The surface covered by this antibody was built from short helices and the loops between them, with arginine, lysine and acidic side chains scattered among a few aromatic ones. It belongs to the target, a DNA-binding XRE family transcriptional regulator from Actinomycetes. All structures and changes in binding described here were predicted by computation, and none was measured.

The target sequence: MTFGDRMREYRDHRGWSLGDLARATHYSRGHLSNVENGRKTPTEELVRACDRALRAKGELIGAFEARP

The starting antibody Fv: VH: QVQLLESGGKLVKPGGSLRLSCAASGFTFSGDDQIWIRQAPGKGLEWISYINSLNSRKIYADSLMGRFTISRDNAKNSLYLQMNSLRTEDTAVYYCARESVKRSSENGEPQFETHWGQGTLVTVSS VL: DIVMTQSPLSLPVTPGEPASISCRSSQSLSLGTTVSAVEWYLQKPGQSPQLLIYLGWRRASGVPDRFSGSGSGTDFTLKISRVEAEDAGVYYCMQDYGKTSTFGGGTKVEIK

This is the structural model for those sequences.
């Protein structure tokens, strides 16, 4: 399961659109879409912002750090 | 030495207004989400409001009926709760709390944490 | 509003014995395959609450391993394998699934 898949899973469980996540993190909707779909590698700052906004309690950070 | 210290609790008449403050020290305040929780005397905990670290999302319990406003001033490391149209059922100890994800000192993995202040008593009575 | 219902309301326990506290939610709190949007807090007499468990099962920093959280869907349990005197206080579950969070009503654990 990729980081983007985990991020989308949390976003879907919270009932958020990419637009909602963009507003909450101040990242562009397009940037977040590229991260979710694996077209762009997230920065640590983006991962931490998404983890906080989606209330993932460190699970998204852990998924990012577990990448090969 | 994470510390949160609430202040501003006092006796207020019904219909009045009051602003609570929460002063933070020992951590990077601007990186954390903040919450107000209250506890009426002899009763359980009630979550009342949340503000994210970016000051872009504020959420309130429906029971507040729009009477309270959460805010933060990251330059002053402070969290606030503006309470209007106070009622006797608002009598409670009000806690501020922070939520953060830090690295565990034991294994270096992400660890969710909360820290709570000591509380400030608001009494709403004629 | 997601309702969190705790039982029992009061739990007298002999030191060294296990304790079990139940929390039921009005809807599923699942956040995926292994985690749930449930936290457990302890408020000791005269103190502010402290986090014990988050995401249904993860222990907060410094929490002894005699505390464990389990459950899924709508049913969640906090267990203390061997109660100690310092475990006395009121335990609360809390959901962090919906737009707002809500606490359960609390369970008072008393040492006999």
């Amino acid at each position: 399961m990729t980081f983007g898949d985990r991020m989308r899973e949390y976003r879907d469980h919270r009932g958020w659109s990419l637009g909602d996540l963009a507003r909450a993190t101040h990242y562009s909707r397009g940037h977040l879409s590229n991260v979710e779909n694996g077209r762009k590698t997230p920065t640590e700052e983006l991962v931490r912002a998404c983890d906080r906004a989606l209330r993932a309690k460190g699970e998204l950070i852990g998924a990012f750090e577990a990448r090969p | 030495q994470v510390q949160l210290l609430e202040s501003g609790g006092k006796l207020v008449k019904p219909g009045g207004s009051l602003r609570l403050s929460c002063a933070a020290s020992g951590f990077t305040f601007s990186g954390d989400d903040q919450i107000w929780i209250r506890q009426a005397p002899g009763k359980g905990l009630e979550w009342i409001s949340y503000i994210n670290s970016l000051n872009s999302r504020k959420i309130y319990a429906d029971s507040l009926m729009g009477r309270f406003t959460i805010s933060r001033d990251n330059a002053k490391n402070s969290l606030y709760l503006q309470m209007n149209s106070l009622r006797t059922e608002d009598t409670a100890v009000y806690y501020c709390a922070r939520e953060s994800v830090k690295r565990s000192s034991e294994n270096g993995e992400p660890q969710f944490e909360t820290h709570w202040g000591q509380g400030t008593l608001v009494t709403v009575s004629s | 509003d997601i309702v969190m219902t705790q039982s029992p309301l009061s739990l007298p326990v002999t030191p060294g014995e296990p304790a079990s506290i139940s929390c039921r939610s009005s809807q599923s709190l699942s956040l995926g395959t292994t985690v749930s949007a449930v936290e457990w807090y302890l408020q000791k007499p005269g103190q502010s609450p402290q986090l014990l468990i988050y995401l249904g099962w993860r222990r907060a920093s410094g929490v002894p391993d005699r505390f464990s959280g389990s459950g899924s869907g709508t049913d969640f349990t906090l267990k203390i394998s061997r109660v100690e005197a310092e475990d006395a206080g009121v335990y609360y579950c809390m959901q962090d699934y919906g737009k707002t969070s809500t606490f359960g009503g609390g369970t008072k654990v008393e040492i006999k």

Numbering runs sequentially along each chain, without a standard antibody scheme. Each variant was made from, and compared with, the best design up to that point, called the parent.

In the starting model, target K57 sat between the two antibody chains. Heavy E99, light E39 and light D96 formed salt bridges with it, while heavy V101, heavy F112, light Y54 and light L55 packed against it. Heavy CDR-H2 reached target W16, T25 and R52, and light CDR-L1 rested on target Y10.

The first variant combined light S30N with light R58N and ranked about the same as the parent. Light S30, in CDR-L1, had only grazed target H13, and the asparagine found no lasting partner. In CDR-L2, light R58 gave up a salt bridge with target E59 for a faint touch on target A24. The antibody also adopted a different pose, so the tie said little about what that salt bridge was worth. The parent was kept.

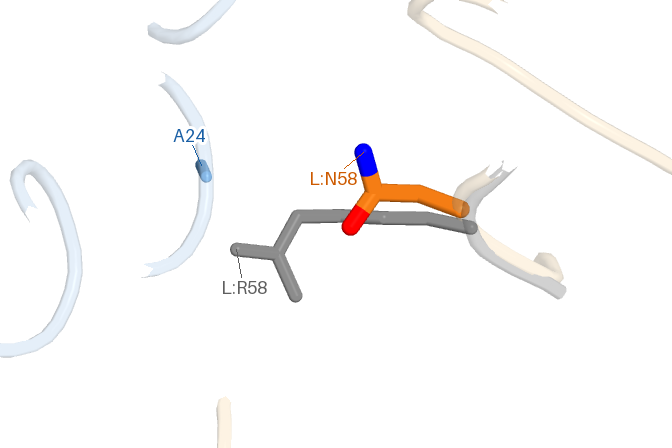
Light R58N near target A24, with the parent laid onto the new pose, the old side chain in gray, the new one in orange and the target in blue. Here and below, any dashes link polar atoms that lie close in one sampled model; only those that persist from model to model count as bonds in the text.

Heavy S56Y together with light Y97F was predicted to impair binding. Heavy S56, in CDR-H2, had brushed target R23, A24 and H26, and light Y97, in CDR-L3, had hydrogen-bonded through its backbone to target R14. The variant could not be placed on the target with confidence, leaving no reliable new contacts to read. Tyrosine may have been too bulky for the serine's place, but neither substitution could be blamed alone, and both were dropped.

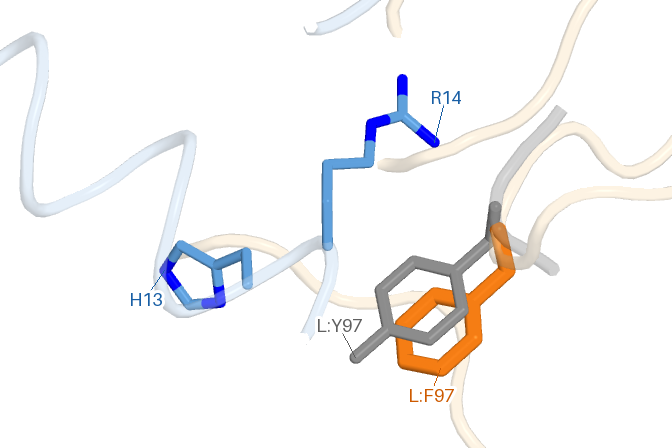
Light Y97F beside target H13 and R14, with the variant laid onto the parent's pose.

Shortening two side chains, through heavy L54V and heavy E99D, gave a variant that underperformed in silico. The pose shifted, carrying heavy position 54 from target T25 over to E9, Y10 and H13. In CDR-H3, the aspartate paired with target R55 where the glutamate had paired with K57, and light Y54 lost its packing on K57 too. The longer side chains may have been needed to reach their original partners, and they were retained.

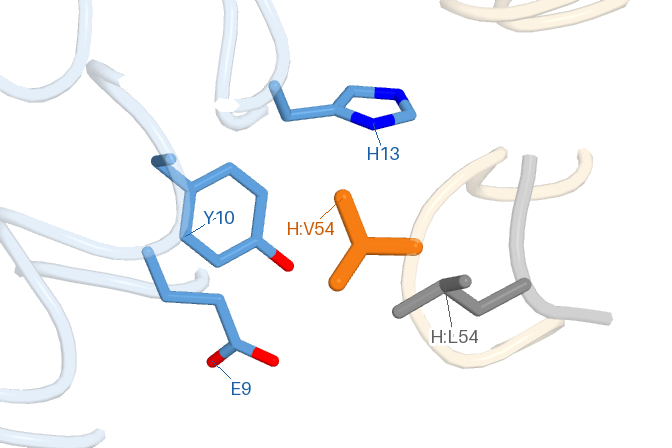
Heavy L54V with target E9, Y10 and H13, the parent laid onto the new pose.

Heavy R57T, on its own, was predicted to boost binding by a large margin. This CDR-H2 position packed on target W16 both before and after, and the contact changes came elsewhere. Heavy Y50 now packed on target R55, and the backbones of light L31 and G32 bonded to target R6 and E9. Heavy R103 no longer lay close to the like charge of target R48, although light Y97 lost its bond to target R14. Plausibly, removing a long, positive side chain from an arginine-rich neighborhood let the whole antibody settle better. This variant became the parent.

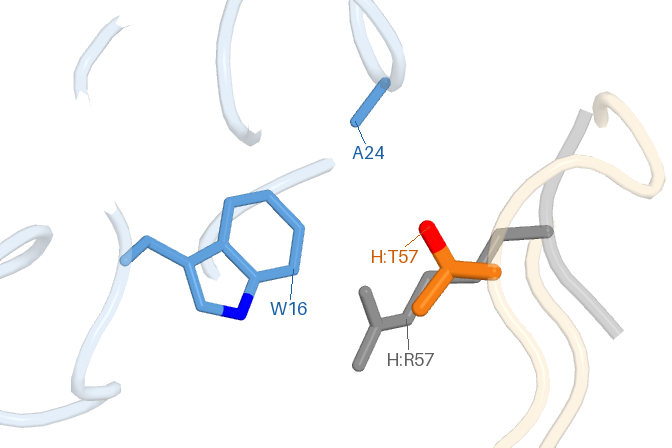
Heavy R57T next to target W16 and A24.

Heavy L54F paired with light A37N ranked far worse. The leucine had been packing on target H26, whereas the phenylalanine lay against target A24, A49 and R52. Light N37, in CDR-L1, gained a hydrogen bond to target H13 where alanine had made no steady contact. However, hydrogen bonds from heavy S53, light L31 and light G98 to the target disappeared, and heavy R103 approached target R48 again. The new contacts seem to have come at the expense of the wider fit, and neither substitution was kept.

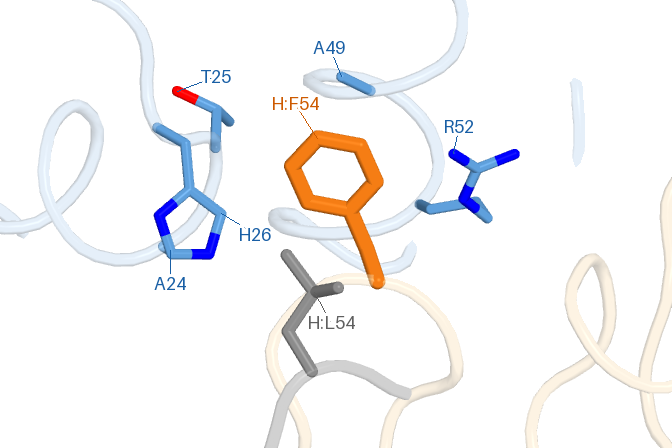
Heavy L54F among target A24, T25, H26, A49 and R52.

The combination of light L31S and light Y97L was predicted to be deleterious. Light L31 had packed on target Y10 and H13 and made a backbone bond to R6, but serine kept only the H13 contact. Leucine at light 97 still packed on target H13, while its backbone bond moved from H13 to R14. Light V35 took up packing on target Y10, but light G32 and G98 lost their bonds to the target. Smaller side chains may have covered this aromatic patch less well, and the parent stood.

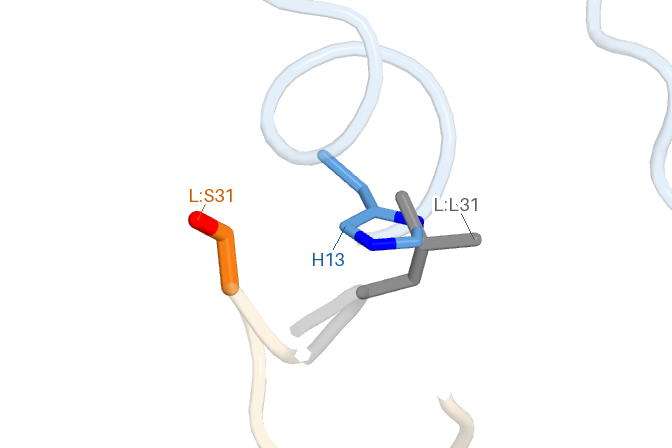
Light L31S at target H13, with the parent laid onto the new pose.

With heavy T57F and light W57S, the design outperformed its parent in silico. Threonine had packed only on target W16, while phenylalanine spread across W16, D20, R23 and A24. A flat, uncharged ring suits a surface formed by a tryptophan, an alanine and the stems of charged side chains. Heavy N52 gained a hydrogen bond to the backbone of target A24, though heavy S53 lost its bond to target R52 and heavy R103 neared target R48 again. Light position 57, in CDR-L2, had no steady contact in either form, making the phenylalanine the likelier, though unproven, cause. Both substitutions were carried forward.

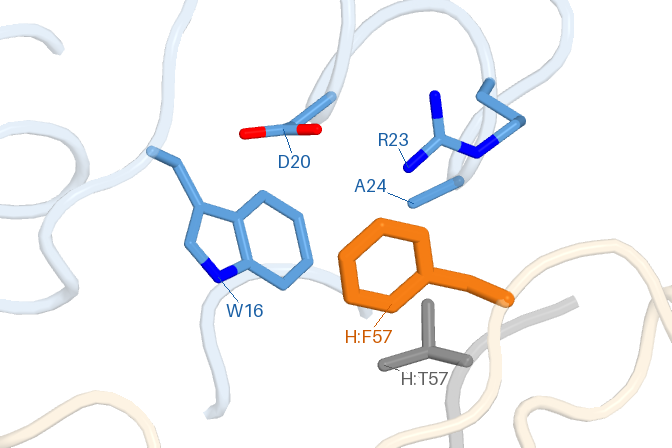
Heavy T57F against target W16, D20, R23 and A24.

Light T33N and light T34V were predicted to be neutral as a pair. Neither CDR-L1 threonine had held a steady contact with the target. The asparagine made none either, and the valine only skimmed target R6 and E59, as might be expected at the rim of an interface. The parent was unchanged.

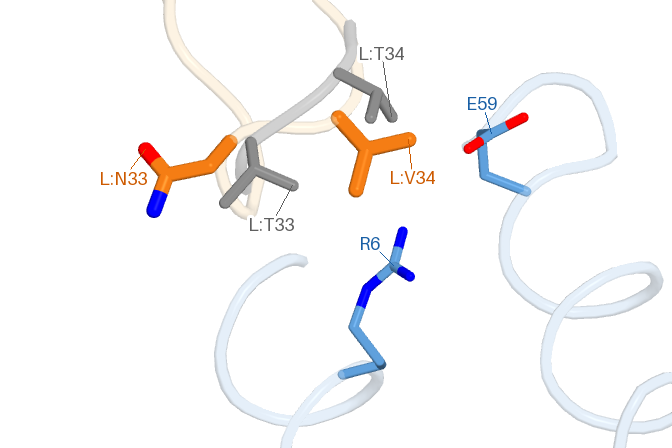
Light T34V and light T33N near target R6 and E59.

The single substitution light S101G was predicted to diminish binding. This CDR-L3 serine had made only glancing contact with target R55, and glycine made no steady contact. So small a loss hardly explains the result. Glycine's flexibility may have loosened the loop that carries light D96, and the serine stayed.

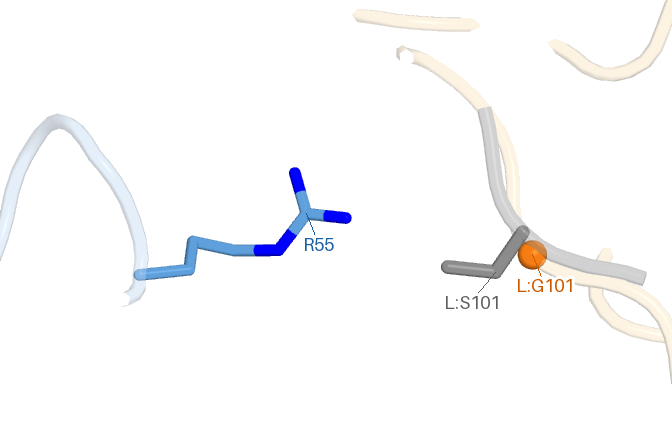
Light S101G near target R55.

Heavy D32Y with heavy S56D left the ranking essentially unchanged. In CDR-H1, tyrosine lost the aspartate's salt bridge with target R52 and gained nothing steady. At heavy 56, a hydrogen bond to the backbone of target R23 was exchanged for hydrogen bonding and packing with H26. Heavy V101 gained packing on target G58 as heavy L54 lost it on target T25. Gains and losses may have cancelled, and the pair was not adopted.

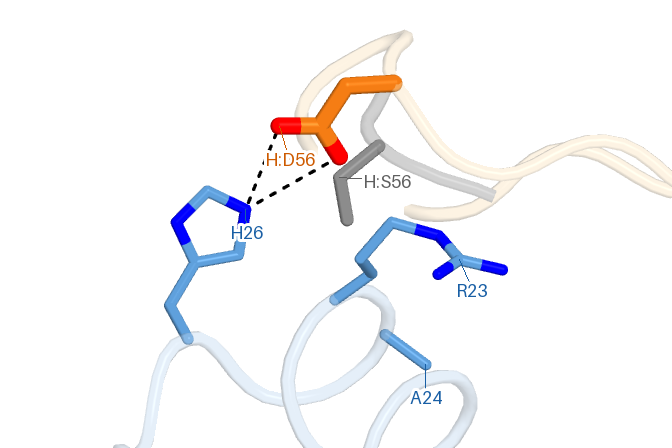
Heavy S56D beside target R23, A24 and H26.

A variant carrying heavy N52I and heavy F112D ranked worse than the parent. Isoleucine packed on target A53 but could not make the asparagine's hydrogen bond to the backbone of target A24, and nearby heavy D33, L54 and S56 also lost contacts. In CDR-H3, heavy F112's packing on target K57 gave way to a salt bridge, and heavy E99 paired with that lysine as well. The extra charge pairing apparently did not make up for the lost packing and hydrogen bonds, so both substitutions were discarded.

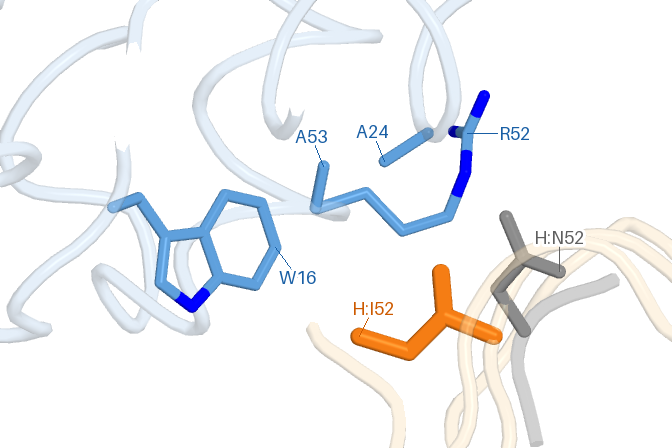
Heavy N52I with target W16, A24, R52 and A53.

Heavy Y50W plus light T33N was predicted to improve binding. The CDR-H2 tyrosine had packed on target R55, and the larger tryptophan reached both R55 and W16. Its broad ring is well suited to lying against arginine and aromatic side chains. Heavy R103 also drew away from target R48. Light N33 again made no steady contact and had been part of a neutral pair earlier, which suggested, without proving, that the tryptophan was responsible. Both went into the new parent.

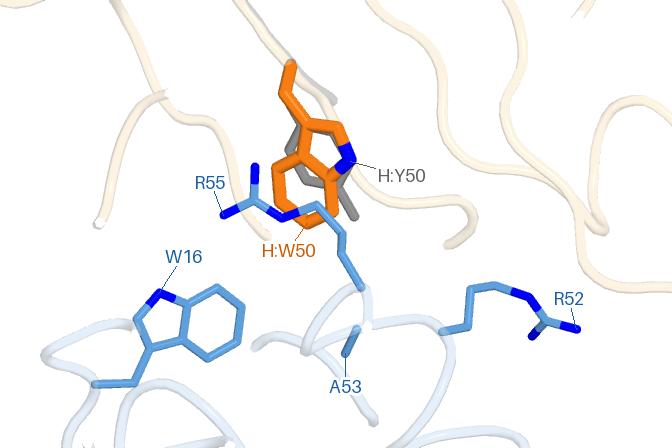
Heavy Y50W among target W16, R52, A53 and R55.

Light V35I and light Y54W together made no appreciable difference in silico. The CDR-L1 isoleucine packed on target E59 as valine had, and the framework tryptophan packed on target K57 as tyrosine had. Light L31 regained its backbone bond to target R6, while heavy D33, heavy P110 and light G32 each lost a contact. The larger side chains seemed merely to do the same jobs, and the parent remained.

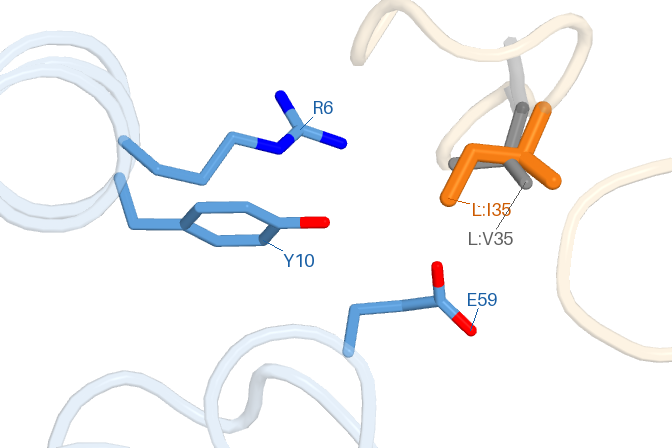
Light V35I with target R6, Y10 and E59.

Introducing heavy D33R and heavy P110G was predicted to be strongly deleterious. Heavy D33, in CDR-H1, had packed on target R52, whereas arginine packed on R55 and brought its positive charge close to both R55 and K57. Glycine in CDR-H3 gave up the proline's packing on target G58 and I61. Despite some new light-chain contacts, heavy W50 lost target W16, and heavy N52 and light G32 lost their hydrogen bonds. Charge repulsion and a looser loop could each have contributed, and neither substitution survived.

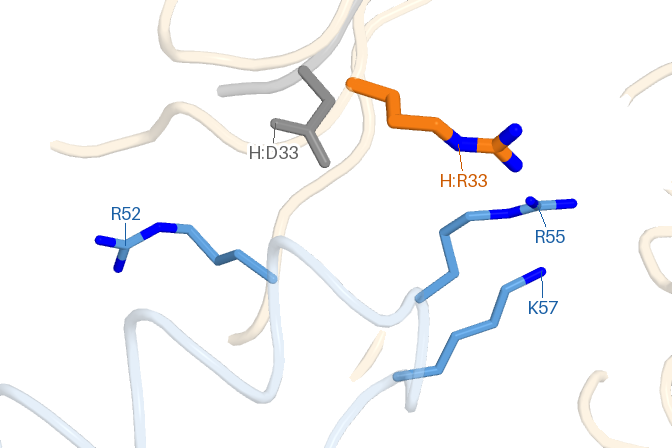
Heavy D33R near target R52, R55 and K57.

Light D96L alone ranked far worse. This CDR-L3 aspartate had formed salt bridges with target R14, R55 and K57. Leucine kept the backbone bond to R14 and packed on K57, but offered the cluster no negative charge. Heavy E99 picked up a salt bridge with target K57, apparently too little to compensate. The aspartate was kept.

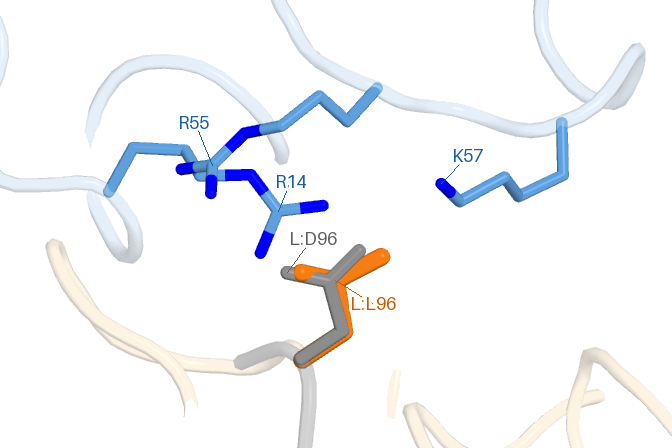
Light D96L facing target R14, R55 and K57.

The best design overall was therefore the one that emerged with heavy Y50W and light T33N, and it also carried heavy R57F and light W57S. It ranked far better than the start, and its interface was predicted with confidence.

Its sequence: VH: QVQLLESGGKLVKPGGSLRLSCAASGFTFSGDDQIWIRQAPGKGLEWISWINSLNSFKIYADSLMGRFTISRDNAKNSLYLQMNSLRTEDTAVYYCARESVKRSSENGEPQFETHWGQGTLVTVSS VL: DIVMTQSPLSLPVTPGEPASISCRSSQSLSLGNTVSAVEWYLQKPGQSPQLLIYLGSRRASGVPDRFSGSGSGTDFTLKISRVEAEDAGVYYCMQDYGKTSTFGGGTKVEIK

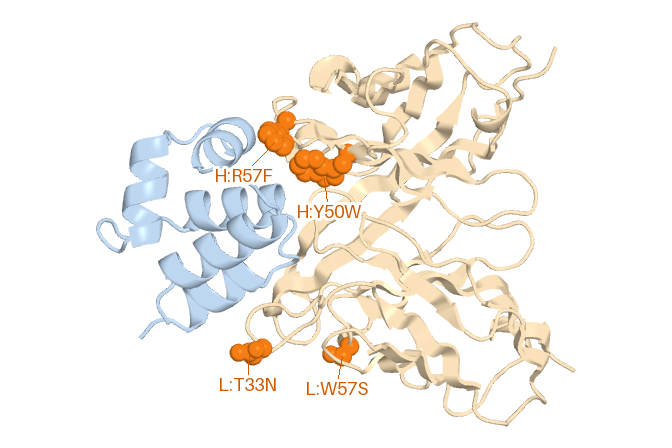
The whole final complex, with the target in pale blue, the antibody in pale orange and the side chains that differ from the start as orange spheres.

For this target, the predictions favored an acidic center surrounded by close packing. The clearest requirement was a negative charge at light 96, facing target R14, R55 and K57. In the best model, light E39 also paired with target K57, while heavy V101, heavy F112, light Y54 and light L55 packed around it. Beside target W16, the predictions favored uncharged aromatic side chains, with phenylalanine at heavy 57 and tryptophan at heavy 50, although each arrived with a second substitution.

Paired substitutions gave more tentative support for keeping leucine at heavy 54 on target T25 and H26, asparagine at heavy 52 for the backbone of target A24, and proline at heavy 110 on target G58 and I61. The same held for light L31 and Y97 over the patch around target Y10 and H13. The predictions disfavored arginine at heavy 57, and probably at heavy 33, along with glycine at light 101 and new contacts that came at the cost of the existing fit.